# Designing a nanobody against a fungal PH domain-containing protein

The target, a PH domain-containing protein from Dikarya (possibly a single domain of it): MRFNALIRTHHITSRKKVGALKRAADTHSCWVLLRSGGCPGIMYVEGSTQDDVGSWVDVVRRLRYKDFQLVARPGPFVKESKNDASRDTADRPGLSEVDSVKEFGNIMEQKGIWGWWRKGMGYAGE

The starting binder, a nanobody (VHH) of 114 residues: QVQLQESGGGLVQAGGSLRLSCAASGSITNIEGMGWYRQAPGKQREFVAISADGKEYYAGSVKGRFTISRDNAKNTVYLQMNSLEPEDTAVYYCNVITTRGQYWGQGTQVTVSA

In silico complex, binder last:
């Protein structure tokens, strides 16, 4: 069982703060994806326990990003019914960055959590 | 399709206990997990506990106070809630995860008075 969360901010540009988030990903055994360099800033975190994910989220809170919103609270990672790639192979702890919302969304779709991602971001009202 | 029937909600004073039940019926195959979420007024639905992979997982806010258990013969999950606090007031939703997706109950109200 894996756990995840989704965070939206105004933007993610501070290299010092990103470095702190990367160290926290290692400390709390989380895999993290950031959409950095533009608006909105987006953070996806995944770990093997709710506590690991929650601890990483607490680090974000202490860094005081502008317009911080926890748009999906730490909870179970659940693949949606499209299971053609049922082997969701392990995500090793660490932090990766993408510079577009489209690329971020493509990765969420590849993980099988497209609907969850769109609901969290507020895009799923259609 | 899977049908979920929750019961056991109600009004209780702070420090009290409640036990929630959720029975799953219908086309029940390959259950991967059974658990509970909750939603307080004006807040997002949040994870409470899940029984999956022979393990029990808890949100930090309920650890040590809540206990999840499962009767696989009855396809029923239970949530024993002890030392209840007013902050536990919410609608509690049963959640069943299968290989085909996840299913939600209609919710049961838990109200904890000071």
């Amino acid at each position: 069982m894996r756990f995840n969360a989704l965070i939206r901010t105004h933007h993610i540009t501070s290299r010092k703060k990103v470095g702190a988030l990367k160290r926290a990903a290692d400390t709390h055994s989380c895999w993290v994806l950031l959409r950095s360099g533009g608006c909105p800033g987006i953070m996806y975190v995944e770990g093997s326990t709710q506590d690991d994910v929650g601890s990483w989220v607490d680090v974000v809170r202490r860094l005081r990003y502008k317009d911080f919103q926890l748009v999906a609270r730490p909870g179970p990672f659940v693949k949606e019914s499209k299971n053609d790639a049922s082997r969701d192979t392990a995500d090793r702890p660490g932090l990766s960055e993408v510079d577009s919302v489209k690329e971020f969304g493509n990765i969420m779709e590849q993980k099988g959590i497209w609907g969850w991602w769109r609901k969290g971001m507020g895009y799923a009202g259609e | 399709q899977v049908q979920l029937q929750e019961s056991g909600g109600g009004l209780v004073q702070a420090g009290g206990s409640l036990r929630l039940s959720c029975a799953a019926s219908g086309s029940i195959t390959n259950i991967e997990g059974m658990g509970w979420y909750r939603q307080a007024p004006g807040k997002q639905r949040e994870f409470v506990a899940i029984s999956a992979d022979g393990k029990e997982y808890y949100a930090g806010s309920v650890k040590g106070r809540f206990t999840i258990s499962r009767d696989n013969a009855k396809n029923t999950v239970y949530l024993q809630m002890n030392s209840l606090e007013p902050e536990d007031t919410a609608v509690y939703y049963c959640n069943v995860i299968t290989t085909r997706g996840q299913y939600w109950g209609q919710g049961t109200q838990v109200t904890v008075s000071a």

Numbering is sequential along each chain and follows no antibody scheme. All structures and binding effects here are predicted by computation, and none is measured in a laboratory.

## The site

The site consists mostly of loops. On the target, it includes Met1 and the strand residue Phe3 at the start of the chain, the helical residues Gln50 and Asp51, and a loop stretch from Arg73 to Lys79.

The starting nanobody makes much use of its framework. Its Tyr37 rests against target Pro76, and its Phe47 against Phe3, Gln50, Gly75 and Pro76. Binder Glu46 and Lys63 form salt bridges with target Arg73 and Asp51 respectively, and binder Gln44 hydrogen-bonds to the backbone of target Leu70.

Two complementarity-determining regions (CDRs) add to this. In CDR2, Ile50 meets target Pro76, while Asp53 and Tyr57 engage the start of the target chain. In CDR3, Ile97 and Gln102 lie against target Val78. Each step makes its replacements in the working design, meaning the best design so far.

## CDR2 and the start of the target chain

Step 1 makes the replacement Y57E in CDR2, and the predicted effect is strongly negative. The ring of Tyr57 lies against target Met1 and Phe3, whereas the glutamate variant cannot be placed on the target with confidence. A likely reason is the cost of moving a charge out of water and next to two nonpolar side chains. Tyr57 stays.

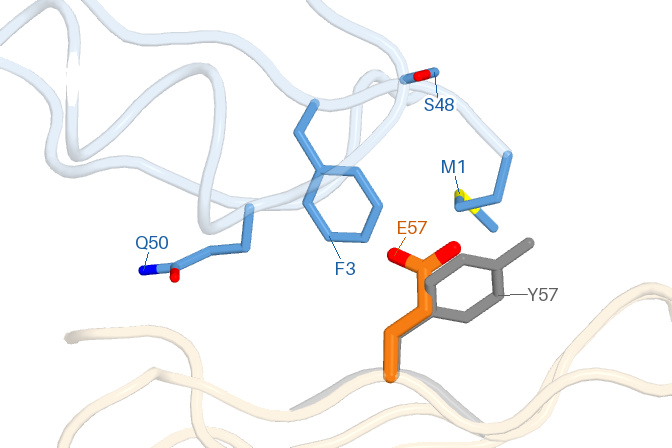
Y57E is laid onto the earlier design's pose, with the old side chain in gray, the new one in orange, and target Met1, Phe3, Ser48 and Gln50 in blue. Throughout, dashed lines are the polar contacts of just the one model drawn; the discussion ignores those that don't recur across predictions.

Step 2, D53M in CDR2, ranks far worse than the working design and is dropped. Asp53 hydrogen-bonds to the backbone of target Met1, and with methionine no reliable binding arrangement emerges. Methionine is a poor hydrogen-bond partner, so the replacement probably removes a polar anchor.

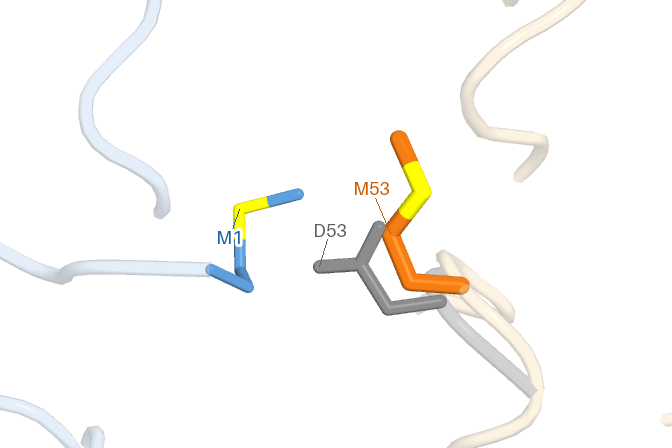
D53M is overlaid on the earlier pose, beside target Met1.

## CDR3 and the margins of the interface

Step 3 introduces Q102E in CDR3 and gives a large predicted loss, so Gln102 remains. Glutamine rests against target Val78, while the variant's placement is uncertain. The two side chains have nearly the same shape, which suggests that the trouble lies in gaining a charge or losing the amide.

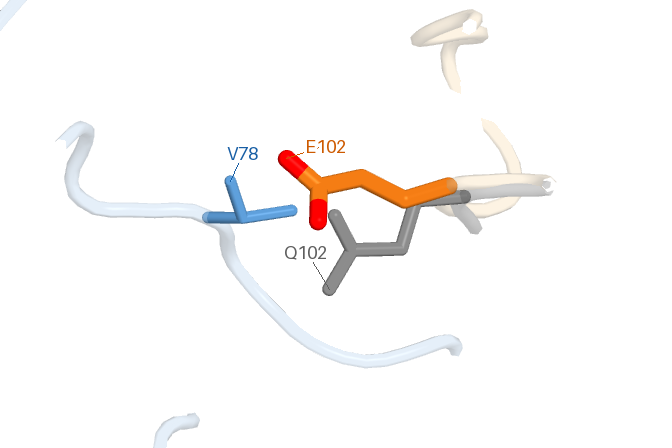
Q102E is superimposed on the earlier pose, next to target Val78.

In step 4, Y58M in CDR2 leaves predicted binding essentially unchanged. Tyr58 only grazes target Gln50, and methionine makes no lasting contact, so there seems to be little at stake. Adjacent positions, here 57 and 58, can play very different roles. The working design keeps its tyrosine.

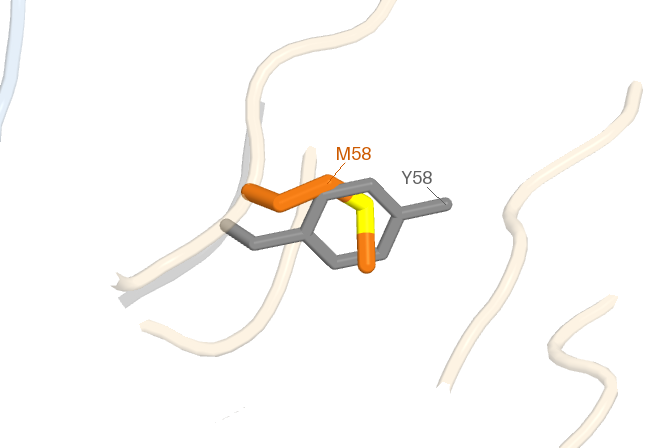
Y58M is shown with no target residue near enough to draw.

Step 5, Q102L in CDR3, underperforms by a wide margin in silico and is discarded. Leucine might seem a natural partner for target Val78, yet the glutamine's contact gives way to a complex that cannot be modelled confidently. Since leucine is neutral, charge alone cannot explain this position's sensitivity. The amide may matter, although no hydrogen bond to the target is seen.

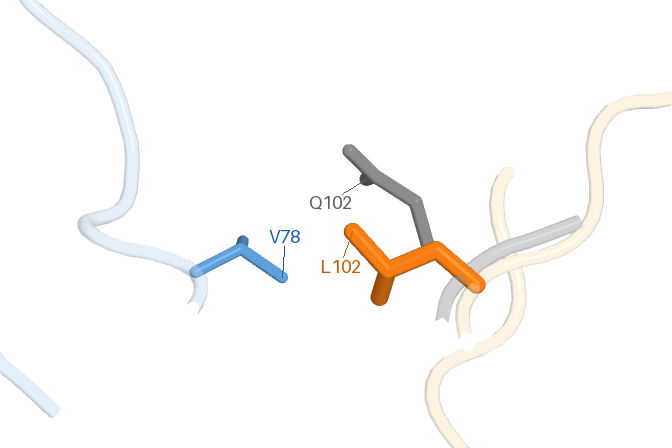
Q102L is laid onto the earlier pose, with target Val78.

Step 6 combines I97L and R100A in CDR3, and predicted binding is greatly reduced. Ile97 sits against target Val78, Arg100 only brushes target Ser81, and the variant has no dependable orientation. Leucine branches farther from the backbone than isoleucine and may fit less well, but that effect cannot be separated from losing the arginine. Neither replacement is kept.

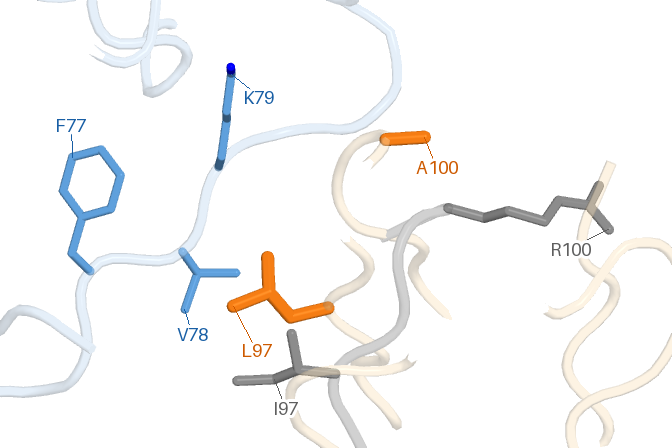
I97L and R100A appear with target Phe77, Val78 and Lys79.

For step 7, T99S in CDR3, the predicted effect is about neutral. Neither threonine nor serine holds a steady contact with the target, which plausibly explains why removing a methyl group matters so little. Thr99 stays.

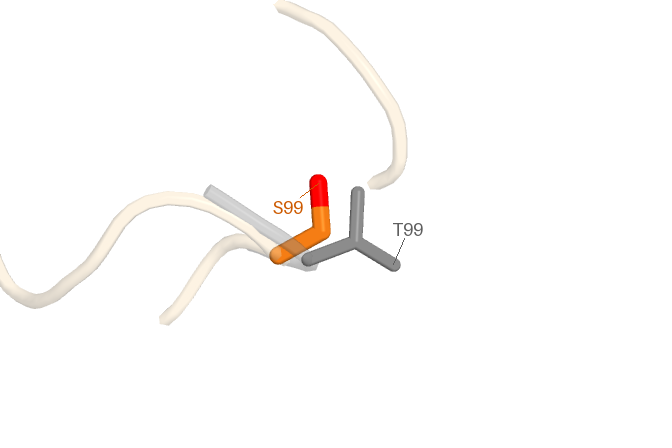
T99S is shown without target residues, as none lies close enough.

## Side chains facing target Phe3 and Val78

Step 8, Y57F in CDR2, ranks worse and is set aside. Phenylalanine lies against target Met1 and Phe3 as tyrosine does, but elsewhere the salt bridge between binder Glu46 and target Arg73 disappears. The local contacts do not explain the loss. Removing the hydroxyl may subtly change how the whole nanobody sits.

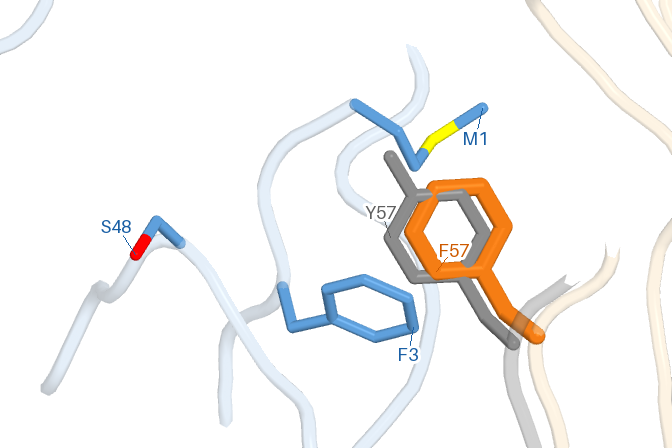
Y57F is seen with target Met1, Phe3 and Ser48.

Step 9 places Q102M in CDR3, with a strongly negative predicted effect. Methionine is unbranched and close to glutamine in length, so it could in principle take over the contact with target Val78. Nevertheless, no trustworthy complex results. Similar reach appears to be insufficient, and Gln102 is retained.

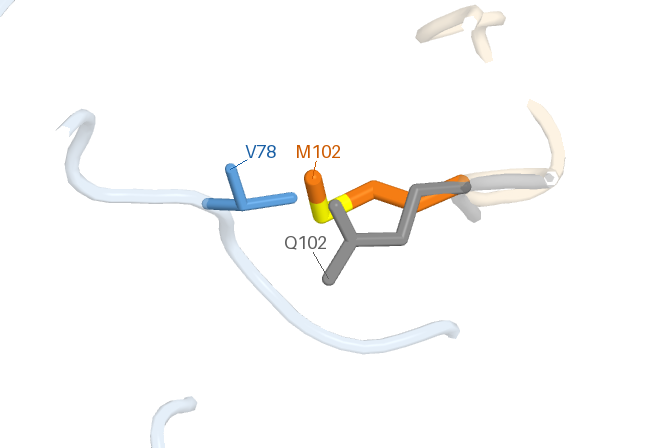
Q102M is overlaid on the earlier pose, near target Val78.

Step 10, Y57N in CDR2, outperforms the working design in silico. Where tyrosine meets target Met1 and Phe3, asparagine meets Phe3 and Gln50 and hydrogen-bonds to the Gln50 backbone. Other contacts shift too: binder Ile50 gains target Phe3 as binder Phe47 loses it, and binder Ile97 reaches target Met1.

A short, neutral amide seems to suit this spot. It can donate a hydrogen bond, which phenylalanine and charged glutamate cannot, and its size may permit a closer fit than tyrosine allows. Y57N joins the working design.

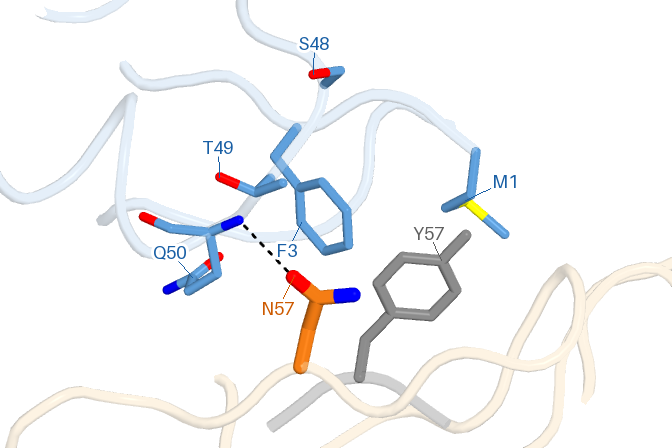
Y57N is shown among target Met1, Phe3, Ser48, Thr49 and Gln50.

## The loops beside target Met1 and Val78

Step 11 brings E32F into CDR1, at a large predicted loss. Glu32 makes only glancing contact with target Met1, yet the phenylalanine variant cannot be positioned reliably. So faint a contact does not account for the result, though the ring might crowd its surroundings or disturb the loop. Glu32 remains.

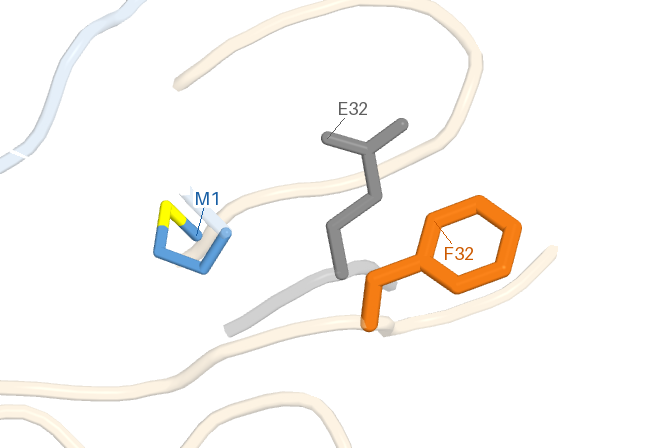
E32F is superimposed on the earlier pose, beside target Met1.

With step 12, D53E in CDR2, predicted binding is reduced. Glutamate preserves the hydrogen bond to the backbone of target Met1 and even adds packing against that residue. Its extra methylene may make the geometry less favorable or add flexibility that must be lost on binding. An added contact does not guarantee a better design, and Asp53 stays.

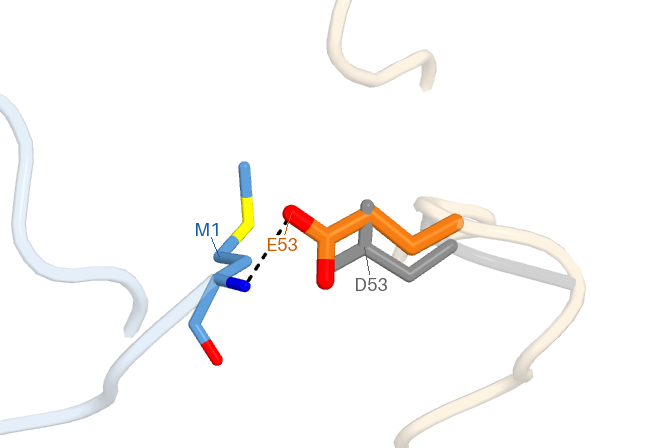
D53E is drawn next to target Met1.

Step 13, Q102D in CDR3, ranks far worse and is dropped. Aspartate is charged and shorter than the glutamine that reaches target Val78, and the variant's binding mode is unresolved. Both acidic and both nonpolar replacements thus give large predicted losses. This points to a need for glutamine's neutral, polar amide, which the Val78 contact alone does not explain.

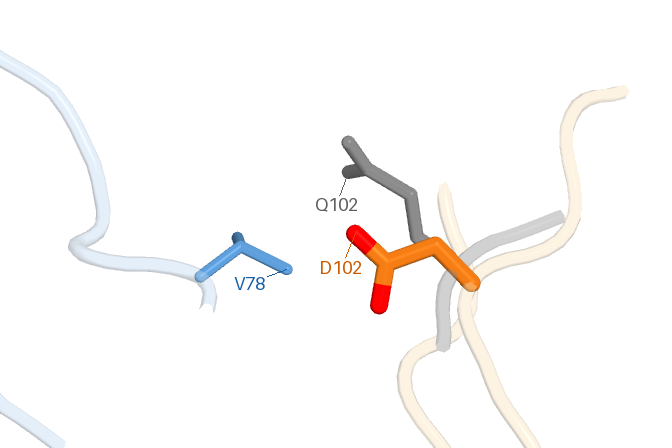
Q102D is laid onto the earlier pose, alongside target Val78.

## Around target Met1, Gln50 and the Pro76 loop

Step 14 pairs A52G and A59D in CDR2, and the result is a predicted gain. Ala52 rests against target Met1, which glycine hardly reaches. Ala59 only skims target Gln50, whereas aspartate forms a salt bridge with target Arg73. Binder Ile97 loses target Met1 and gains Pro76, and binder Tyr37 picks up the Pro76 contact also seen in the starting design.

The new charge pair is an attractive explanation, but glycine may also help by letting the loop adjust. Neither replacement is tested alone, so the credit belongs to the pair. Both join Y57N in the working design.

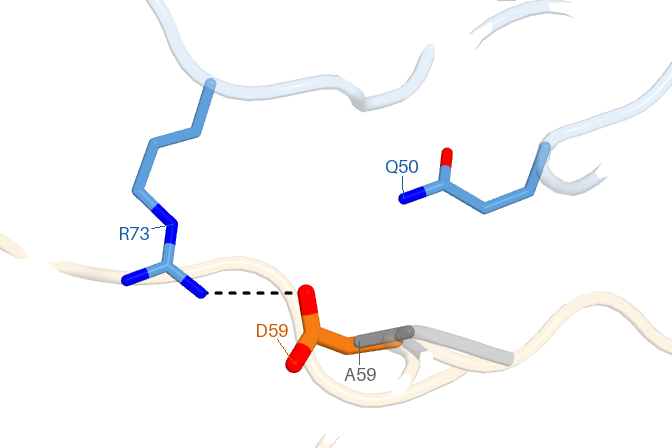
A59D is shown with target Gln50 and Arg73.

In step 15, D53W in CDR2 and T99K in CDR3 together underperform heavily in silico. Asp53 supplies the hydrogen bond to the backbone of target Met1, Thr99 has no stable contact, and the variant yields no convincing complex. Trading a small hydrogen-bond acceptor for a bulky ring is a plausible cause, in line with the other losses at position 53, but the lysine may contribute. Both are discarded.

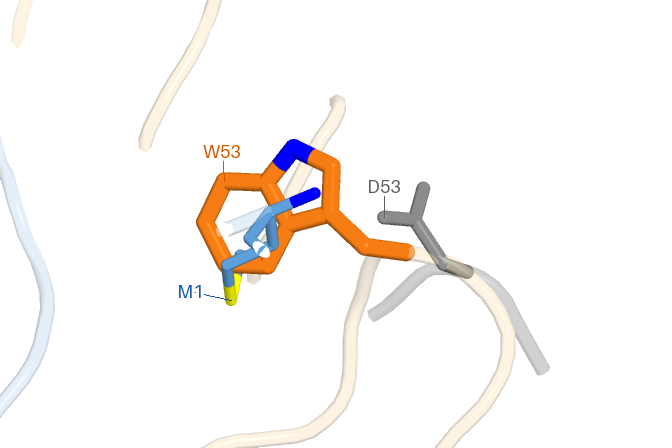
D53W is overlaid on the earlier pose, next to target Met1.

Step 16 combines G33D in CDR1 with I97L in CDR3, and predicted binding is sharply reduced. Gly33 lies just within reach of target Met1, and Ile97 sits against target Pro76 and Val78. The variant's contacts cannot be assigned with confidence. Aspartate may add unwelcome bulk and charge, or leucine may fit the target loop poorly. I97L occurs in two large losses but never alone, so its role is unproven. Neither replacement is kept.

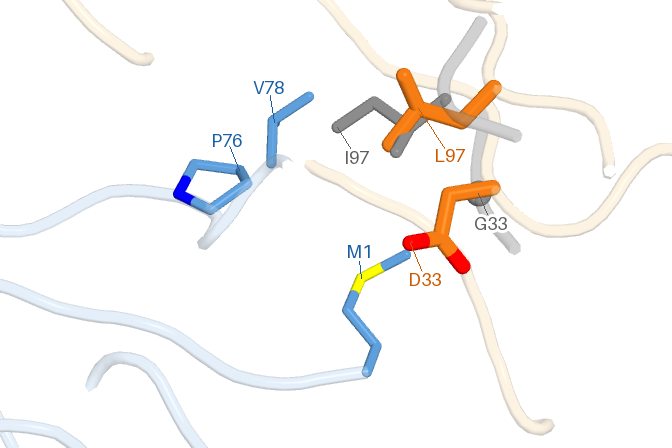
I97L and G33D are laid onto the earlier pose, with target Met1, Pro76 and Val78.

## The whole interface

The best design carries A52G, Y57N and A59D, all in CDR2. It ranks far better than the starting nanobody, and its interface is predicted with confidence.

Its sequence: QVQLQESGGGLVQAGGSLRLSCAASGSITNIEGMGWYRQAPGKQREFVAISGDGKENYDGSVKGRFTISRDNAKNTVYLQMNSLEPEDTAVYYCNVITTRGQYWGQGTQVTVSA

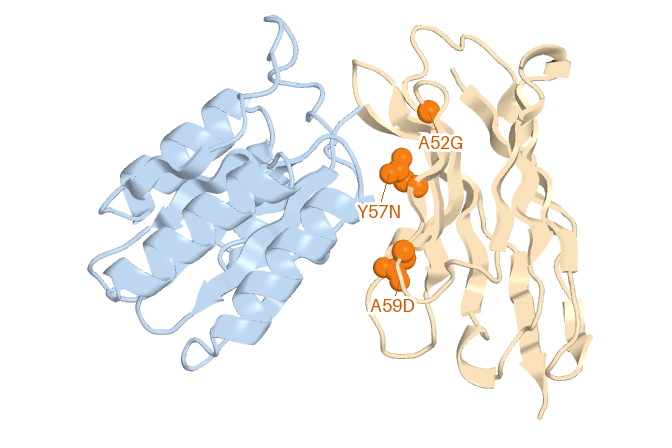
The final complex is shown with the target in pale blue, the binder in pale orange, and the side chains that differ from the start as orange spheres.

The predictions favor a binder that covers the nonpolar parts of this site with aromatic and aliphatic side chains. Binder Tyr37, Phe47, Ile50 and Ile97 gather around target Pro76. Of these, Phe47 also meets target Gln50 and Gly75, Ile50 meets target Met1 and Phe3, and Ile97 meets target Val78. The case for Tyr37, Phe47 and Ile50 rests on modelled contacts, since none is varied.

Around this patch, the predictions favor polar side chains of particular size. On the binder, a short acid at 53 and a small amide at 57 hydrogen-bond to the backbones of target Met1 and Gln50, and glutamine at 102 lies beside target Val78. Binder Asp59, favored together with Gly52, pairs with target Arg73, while binder Lys63 pairs with target Asp51.

The predictions argue against acidic or nonpolar replacements at binder position 102, longer side chains at 53, glutamate or phenylalanine at 57, and phenylalanine at 32. I97L and its companions G33D and R100A call for caution. Positions 58 and 99 tolerate methionine and serine respectively, with no predicted benefit.